# Substitutions in a nanobody directed at a Thermus DUF433 protein

The starting design was a 125-residue nanobody that the model could not place reliably on its target, a DUF433 domain-containing protein from Thermus. All structures and binding outcomes described here were computed, not measured.

Target sequence: MVLTERIPLVADEAGGLRVEGTRVYLEDLLDAYEGGLSPEEMVLAYPSLSLADVYAVLAWALRHPEEVAAYRERAKRAAQEAEERARVHFPKALLARLGRA

Starting nanobody: EVQLVESGGGLVQPGGSLRLSCAASGVDVDDYITGWFRQAPGKGREFVATHRTTDDGDRTNYADSVKGRFTISRDNAGNSVYLQMNSLRAEDTAVYYCLFIERDPYTGAPIRSYWGQGTQVTVSS

Modelled complex:
Amino acid sequence: MVLTERIPLVADEAGGLRVEGTRVYLEDLLDAYEGGLSPEEMVLAYPSLSLADVYAVLAWALRHPEEVAAYRERAKRAAQEAEERARVHFPKALLARLGRA
Amino acid sequence: EVQLVESGGGLVQPGGSLRLSCAASGVDVDDYITGWFRQAPGKGREFVATHRTTDDGDRTNYADSVKGRFTISRDNAGNSVYLQMNSLRAEDTAVYYCLFIERDPYTGAPIRSYWGQGTQVTVSS
Repeated sequence: MVLTERIPLVADEAGGLRVEGTRVYLEDLLDAYEGGLSPEEMVLAYPSLSLADVYAVLAWALRHPEEVAAYRERAKRAAQEAEERARVHFPKALLARLGRA
Repeated sequence: EVQLVESGGGLVQPGGSLRLSCAASGVDVDDYITGWFRQAPGKGREFVATHRTTDDGDRTNYADSVKGRFTISRDNAGNSVYLQMNSLRAEDTAVYYCLFIERDPYTGAPIRSYWGQGTQVTVSS
């Protein structure tokens, strides 16, 4: 019998993976891990996290390096696309607000 | 180079108060998420409190075991972080470490940490 446990990651509408019950993304934890932070230090930076959830997410990530790499690439591309849309939209809206007379 | 020096520890009776200080050099404290951990003999490190940056509204968070008794604060002019500890209990006995977390300037993500050497707090009758 193999013991199983759900990894506490949930997808948002854009495909980003958040730690369940928080606004902390998988890439946030991965960035911290690559920077040398321990799970305890991550809880300092993100106090909404439970230590158990941080350990669970990192353990999953260590076992799934190809999925992590694919996720990081998708998240990077999605962030670039969102920034591009916001830049185009916000300058026009801002100019309309400032120029409304 | 980042240097953090804790001070203000000591021996105190239960119910007493202490104020810990963490003086920083090589950095501006308002650029870092700051906080305190503690470690009692034979135990792992335990989160105590955190103070976020001005960009993040100077929000603070506390471990449940210290809520209502401990207060973290930051003094940008003095480049220091403080932990006011009131109503101290024997179980608060530990070495207290201040901790600064560097954030990526564009994403805000934590990327590195820096620890002080620690200061001893002993709560004993």

Residues are numbered sequentially along each chain, without an antibody numbering scheme. Each nanobody mutant was made from the current lead, initially the starting design, and compared with it.

## R112N

R112N, in CDR3, was predicted to be neutral and was not kept. Exchanging a long, positively charged side chain for a short amide left the nanobody's placement as uncertain as before.

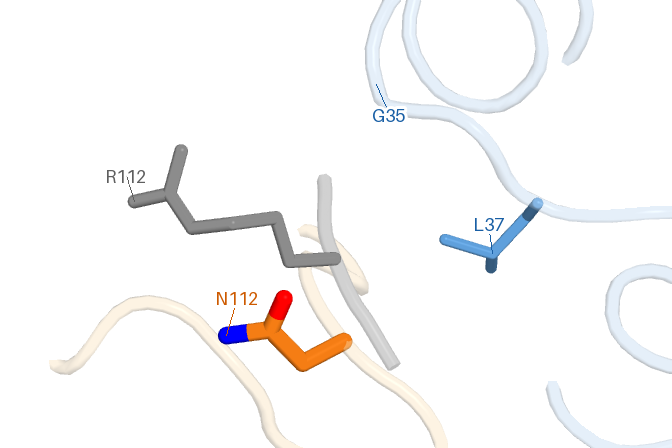
R112N is shown with target Gly35 and Leu37, with the old side chain gray, the new one orange and target residues blue. In every panel, a dashed line is a polar contact in that particular model; the discussion ignores those that don't recur across predictions.

## T50D + I101V

Combining T50D in CDR2 with I101V in CDR3 left the ranking about the same, and neither was retained. Asp50 lay against target Leu44, and Val101 against target Glu41 and Leu44, but the lead offered no dependable contacts for comparison.

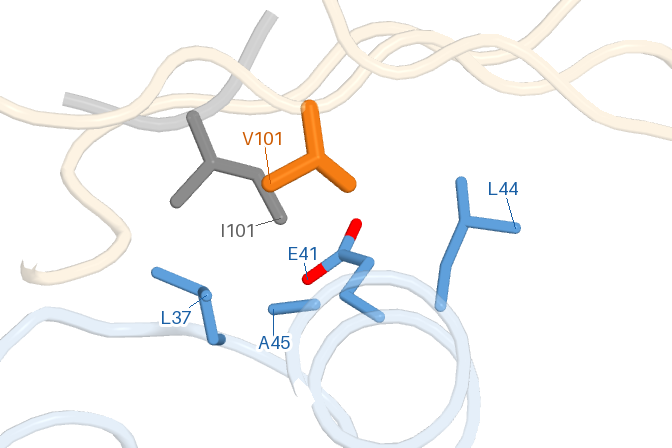
I101V is shown with target Leu37, Glu41, Leu44 and Ala45.

## S113A

The CDR3 mutant S113A was predicted to bind far better and became the current lead. The nanobody now had a well-defined pose, with Ala113 resting on Glu41 in a target helix. Alanine lacks serine's hydroxyl, so it may fit here without the cost of burying a polar group.

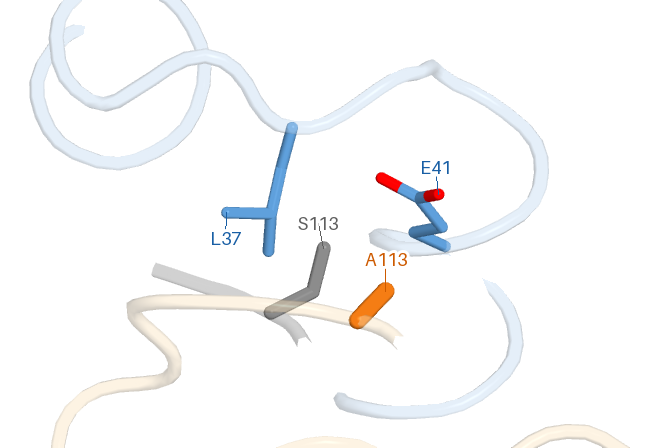
S113A is shown with target Leu37 and Glu41.

## P110F

P110F, in CDR3, ranked level with the lead and was set aside. Phenylalanine kept the proline's contacts with target Leu37, Ala45 and Tyr46 and reached target Ala32, while binder Ile101 also met target Leu37. Extra nonpolar contact here apparently added little.

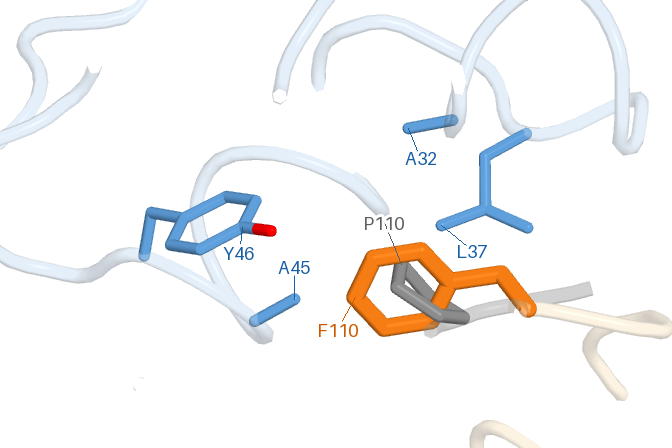
P110F is shown with target Ala32, Leu37, Ala45 and Tyr46, the old binder overlaid on the new pose.

## I111F

With I111F in CDR3, the nanobody ranked worse, so isoleucine stayed. Both side chains only grazed target Gly35 and Leu37, and the contacts did not explain the decline.

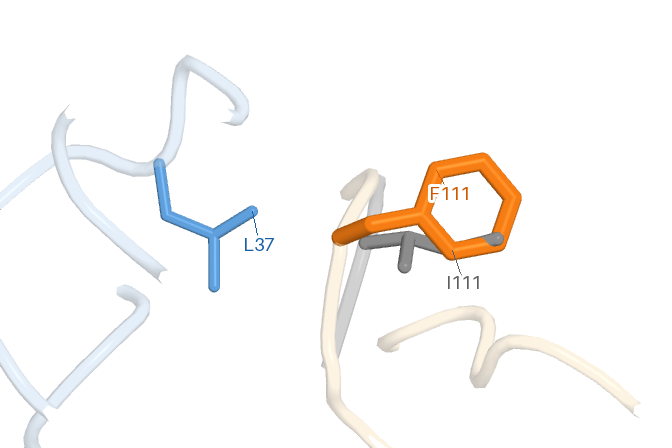
I111F is shown with target Leu37.

## A113P

A113P was predicted to be deleterious and was dropped. Proline lay against target Glu41 just as alanine had. The cost may instead have come from its ring, which constrains the backbone and removes an amide hydrogen.

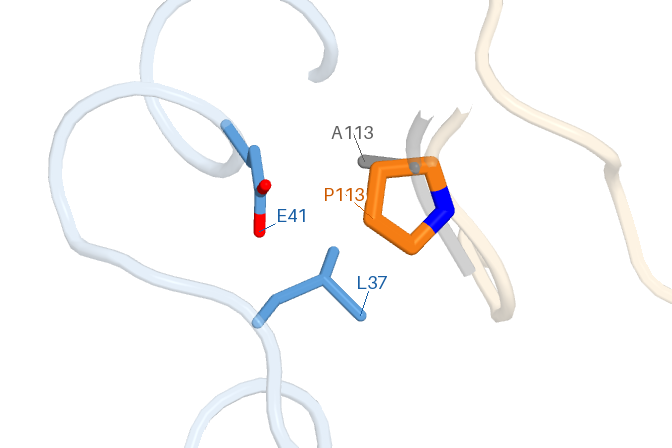
A113P is shown with target Leu37 and Glu41.

## R52Y

The CDR2 mutant R52Y was less likely to bind, by the model, and was discarded. Arg52 had hydrogen-bonded to the backbone of target Ala45, whereas tyrosine found no consistent partner. Binder Ile33 gained contact with target Leu44 and binder Phe37 lost target Val43, suggesting that the bulky ring shifted the interface.

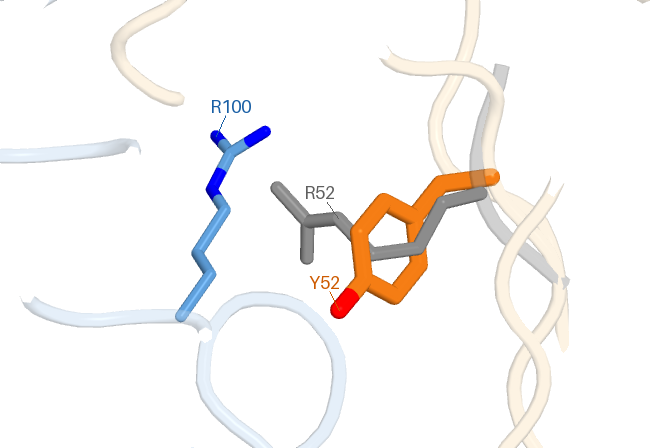
R52Y is shown with target Arg100, the old binder overlaid on the new pose.

## I101V

On its own, I101V ranked better and joined S113A in the current lead. Valine, one carbon smaller, preserved the contacts with target Glu41 and Leu44. Binder Ile33 gained target Leu44, while binder Phe47 lost target Pro47. The shorter side chain may have let neighbouring residues settle around that leucine.

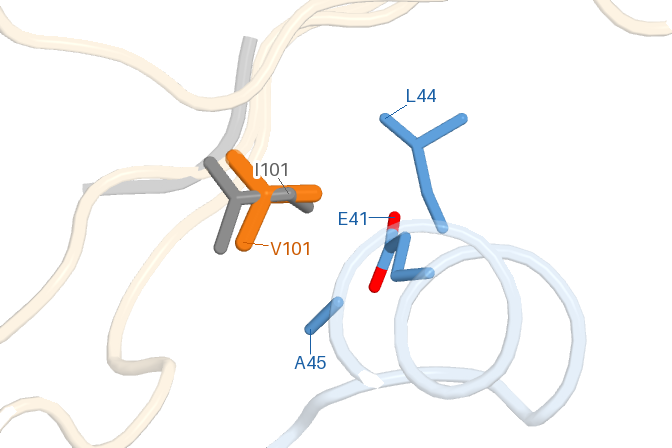
I101V is shown with target Glu41, Leu44 and Ala45.

## R112S

R112S made no appreciable difference to predicted binding and was not adopted. Serine, like arginine, merely brushed target Leu37, suggesting that the positive charge was dispensable.

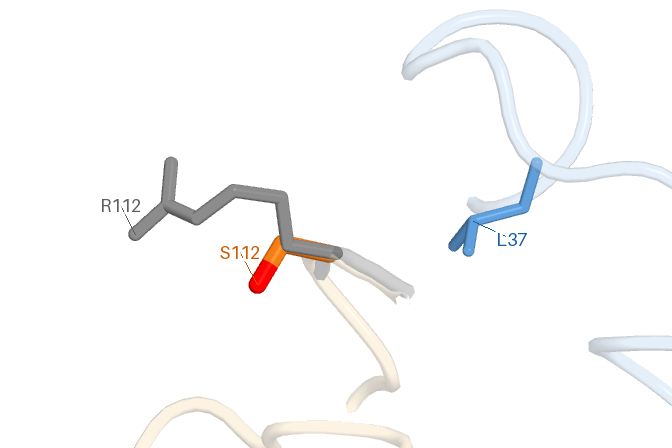
R112S is shown with target Leu37.

## R112W

The R112W mutant was predicted to bind worse, leaving the lead unchanged. Tryptophan made the same marginal contact with target Leu37 as arginine. Its large ring apparently found nowhere to bury itself, although the contacts showed no specific penalty.

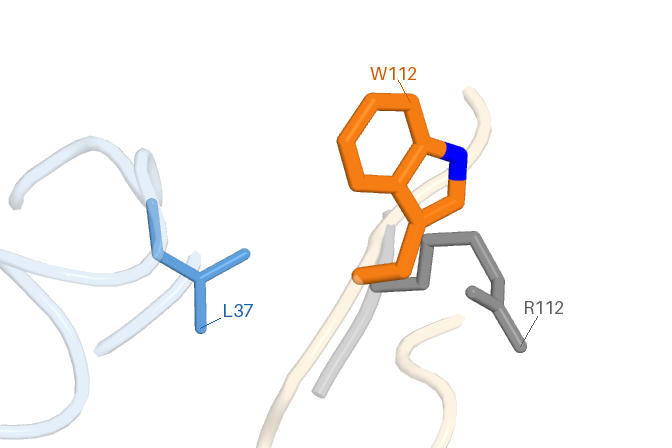
R112W is shown with target Leu37.

## R52E + I111D

R52E + I111D ranked far worse and was rejected. In the lead, Arg52 bonded to the backbone of target Ala45 and Ile111 skimmed target Gly35 and Leu37; the mutant could not be placed reliably. Two added carboxylates may have been repelled by a site bearing target Glu40 and Glu41, but their effects could not be separated.

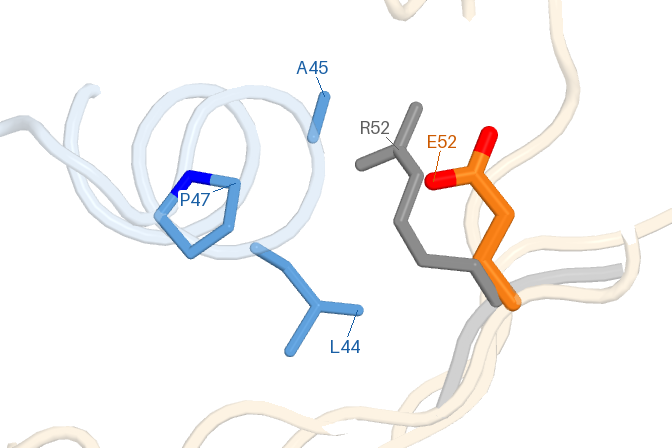
R52E is shown with target Leu44, Ala45 and Pro47, the mutant overlaid on the earlier pose.

## T50D

T50D alone was predicted to be strongly deleterious, and threonine was kept. Thr50 had touched target Leu44 and Pro47 and hydrogen-bonded to the leucine's backbone; aspartate retained only the packing against that leucine. Binder Arg52 picked up the lost interactions, while binder Phe37 lost target Val43. A charged aspartate cannot donate a hydrogen bond and is costly to bury, which may explain the result. The earlier neutral pairing with I101V had been judged against a design with no settled pose.

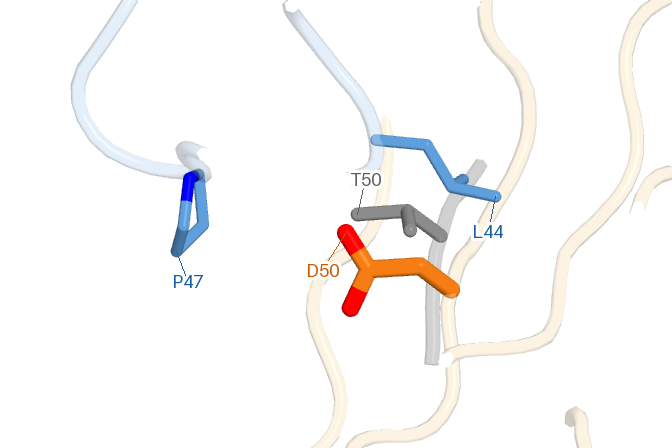
T50D is shown with target Leu44 and Pro47.

## I33L

I33L, in CDR1, made the nanobody far less likely to bind, by the model, and was not retained. Isoleucine had contacted target Leu44 and Ala45, but leucine reached only the latter. Binder Thr50 also lost its bond to the target Leu44 backbone. Since the two side chains are isomers, the position of the branch probably mattered.

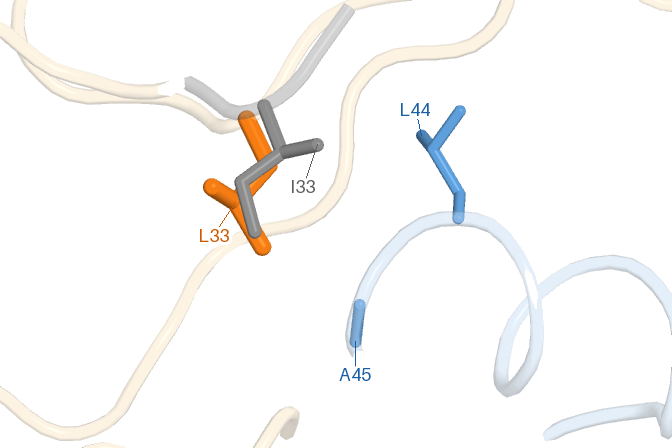
I33L is shown with target Leu44 and Ala45.

## T50N + R103K

The double mutant T50N + R103K was predicted to bind better and became the current lead. Asn50, whose neutral amide can donate a hydrogen bond, kept both the backbone bond and the packing with target Leu44. It gave up target Pro47, which binder Phe47 regained. Neither arginine nor lysine at CDR3 position 103 engaged the target consistently, but neither substitution was tested alone, so the gain belonged to the pair.

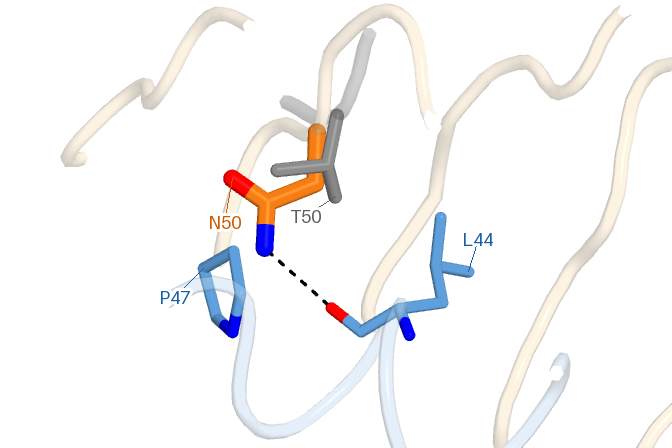
T50N is shown with target Leu44 and Pro47.

## P110E

P110E was predicted to be neutral, and proline remained. Glutamate abandoned target Leu37, Ala45 and Tyr46 and only grazed target Gly35. Neighbours may have compensated: binder Val101 reached target Leu37, and binder Ile111 settled against target Gly35 with a hydrogen bond between their backbones.

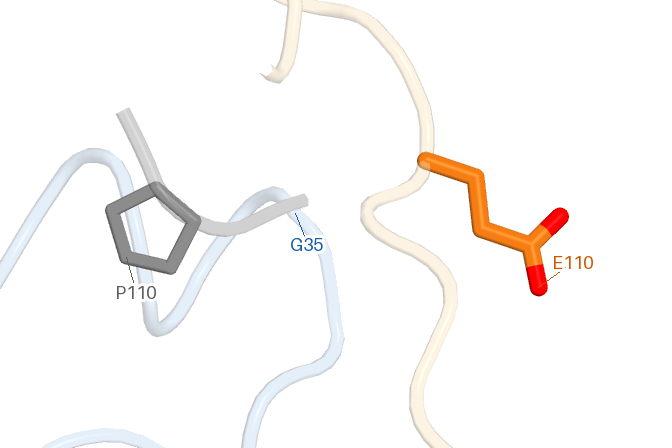
P110E is shown with target Gly35, the old binder overlaid on the new pose.

## N50F + A109L

Together, N50F and the CDR3 substitution A109L ranked far worse, and both were dropped. The pose changed: Phe50 lay on target Leu37 and Glu41, without the bond to target Leu44, and Leu109 lost alanine's faint contact with target Tyr46. Phenylalanine's side chain cannot supply that bond, although either substitution could have driven the change.

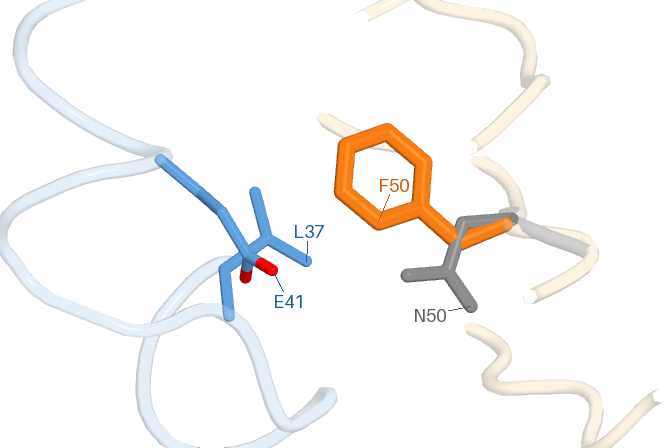
N50F is shown with target Leu37 and Glu41, the old binder overlaid on the new pose.

## R52N

R52N ranked about the same and did not replace the lead. The bond to the target Ala45 backbone disappeared, binder Asn50 gained target Pro47, and binder Val101 lost target Glu41. That bond thus seemed dispensable in this lead, and its loss alone may not explain the R52Y result.

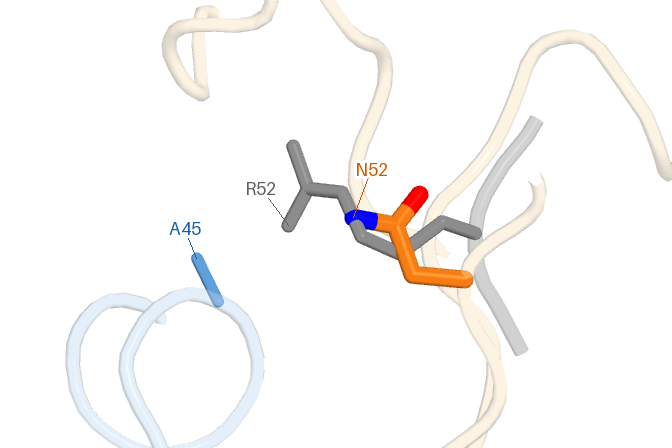
R52N is shown with target Ala45.

## A113S

The reversion A113S was predicted to bind far worse, so alanine stayed. Serine kept the contact with target Glu41 and even added a hydrogen bond to it. Plausibly, that bond did not repay the cost of stripping water from the polar groups.

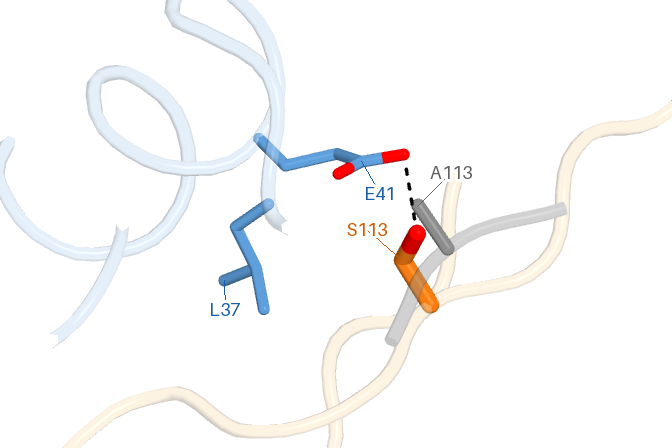
A113S is shown with target Leu37 and Glu41.

## T50N + I101V + R103K + S113A

The best design carried these four substitutions, ranked far better than the start and had a confidently predicted interface.

Final nanobody: EVQLVESGGGLVQPGGSLRLSCAASGVDVDDYITGWFRQAPGKGREFVANHRTTDDGDRTNYADSVKGRFTISRDNAGNSVYLQMNSLRAEDTAVYYCLFVEKDPYTGAPIRAYWGQGTQVTVSS

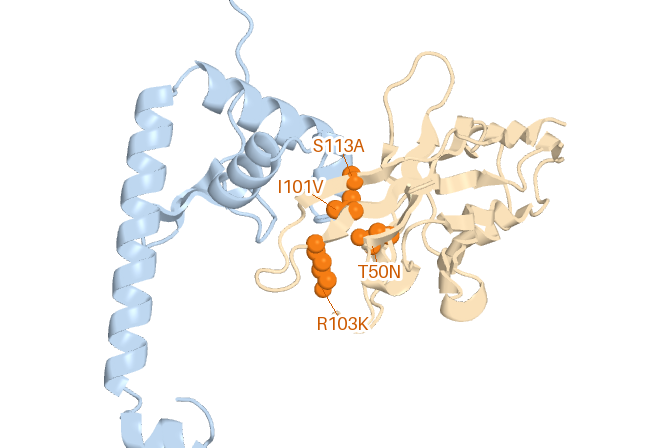
The final complex is shown with the target pale blue, the binder pale orange and side chains that differ from the start as orange spheres.

## What the predictions favored

The predictions favored a closely fitted, largely nonpolar surface around target Leu44, formed by binder Ile33, Leu99 and Val101 with framework Phe37 and Phe47. Binder Arg45 formed a salt bridge with target Glu40, binder Trp115 hydrogen-bonded to target Glu41, and binder Asn61 met target Pro47. The framework residues and Leu99 were never varied, so their importance was inferred from contacts alone.

Among the binder positions tested, the model preferred alanine at 113, isoleucine at 33, valine at 101 and a small, neutral hydrogen-bond donor at 50, either threonine or asparagine. Position 110 tolerated very different side chains, 112 accepted small polar ones, and 52 accepted asparagine. The predictions argued against serine or proline at 113, leucine at 33, aspartate at 50, paired acidic residues at 52 and 111, and the aromatic side chains tried at 52, 111 and 112.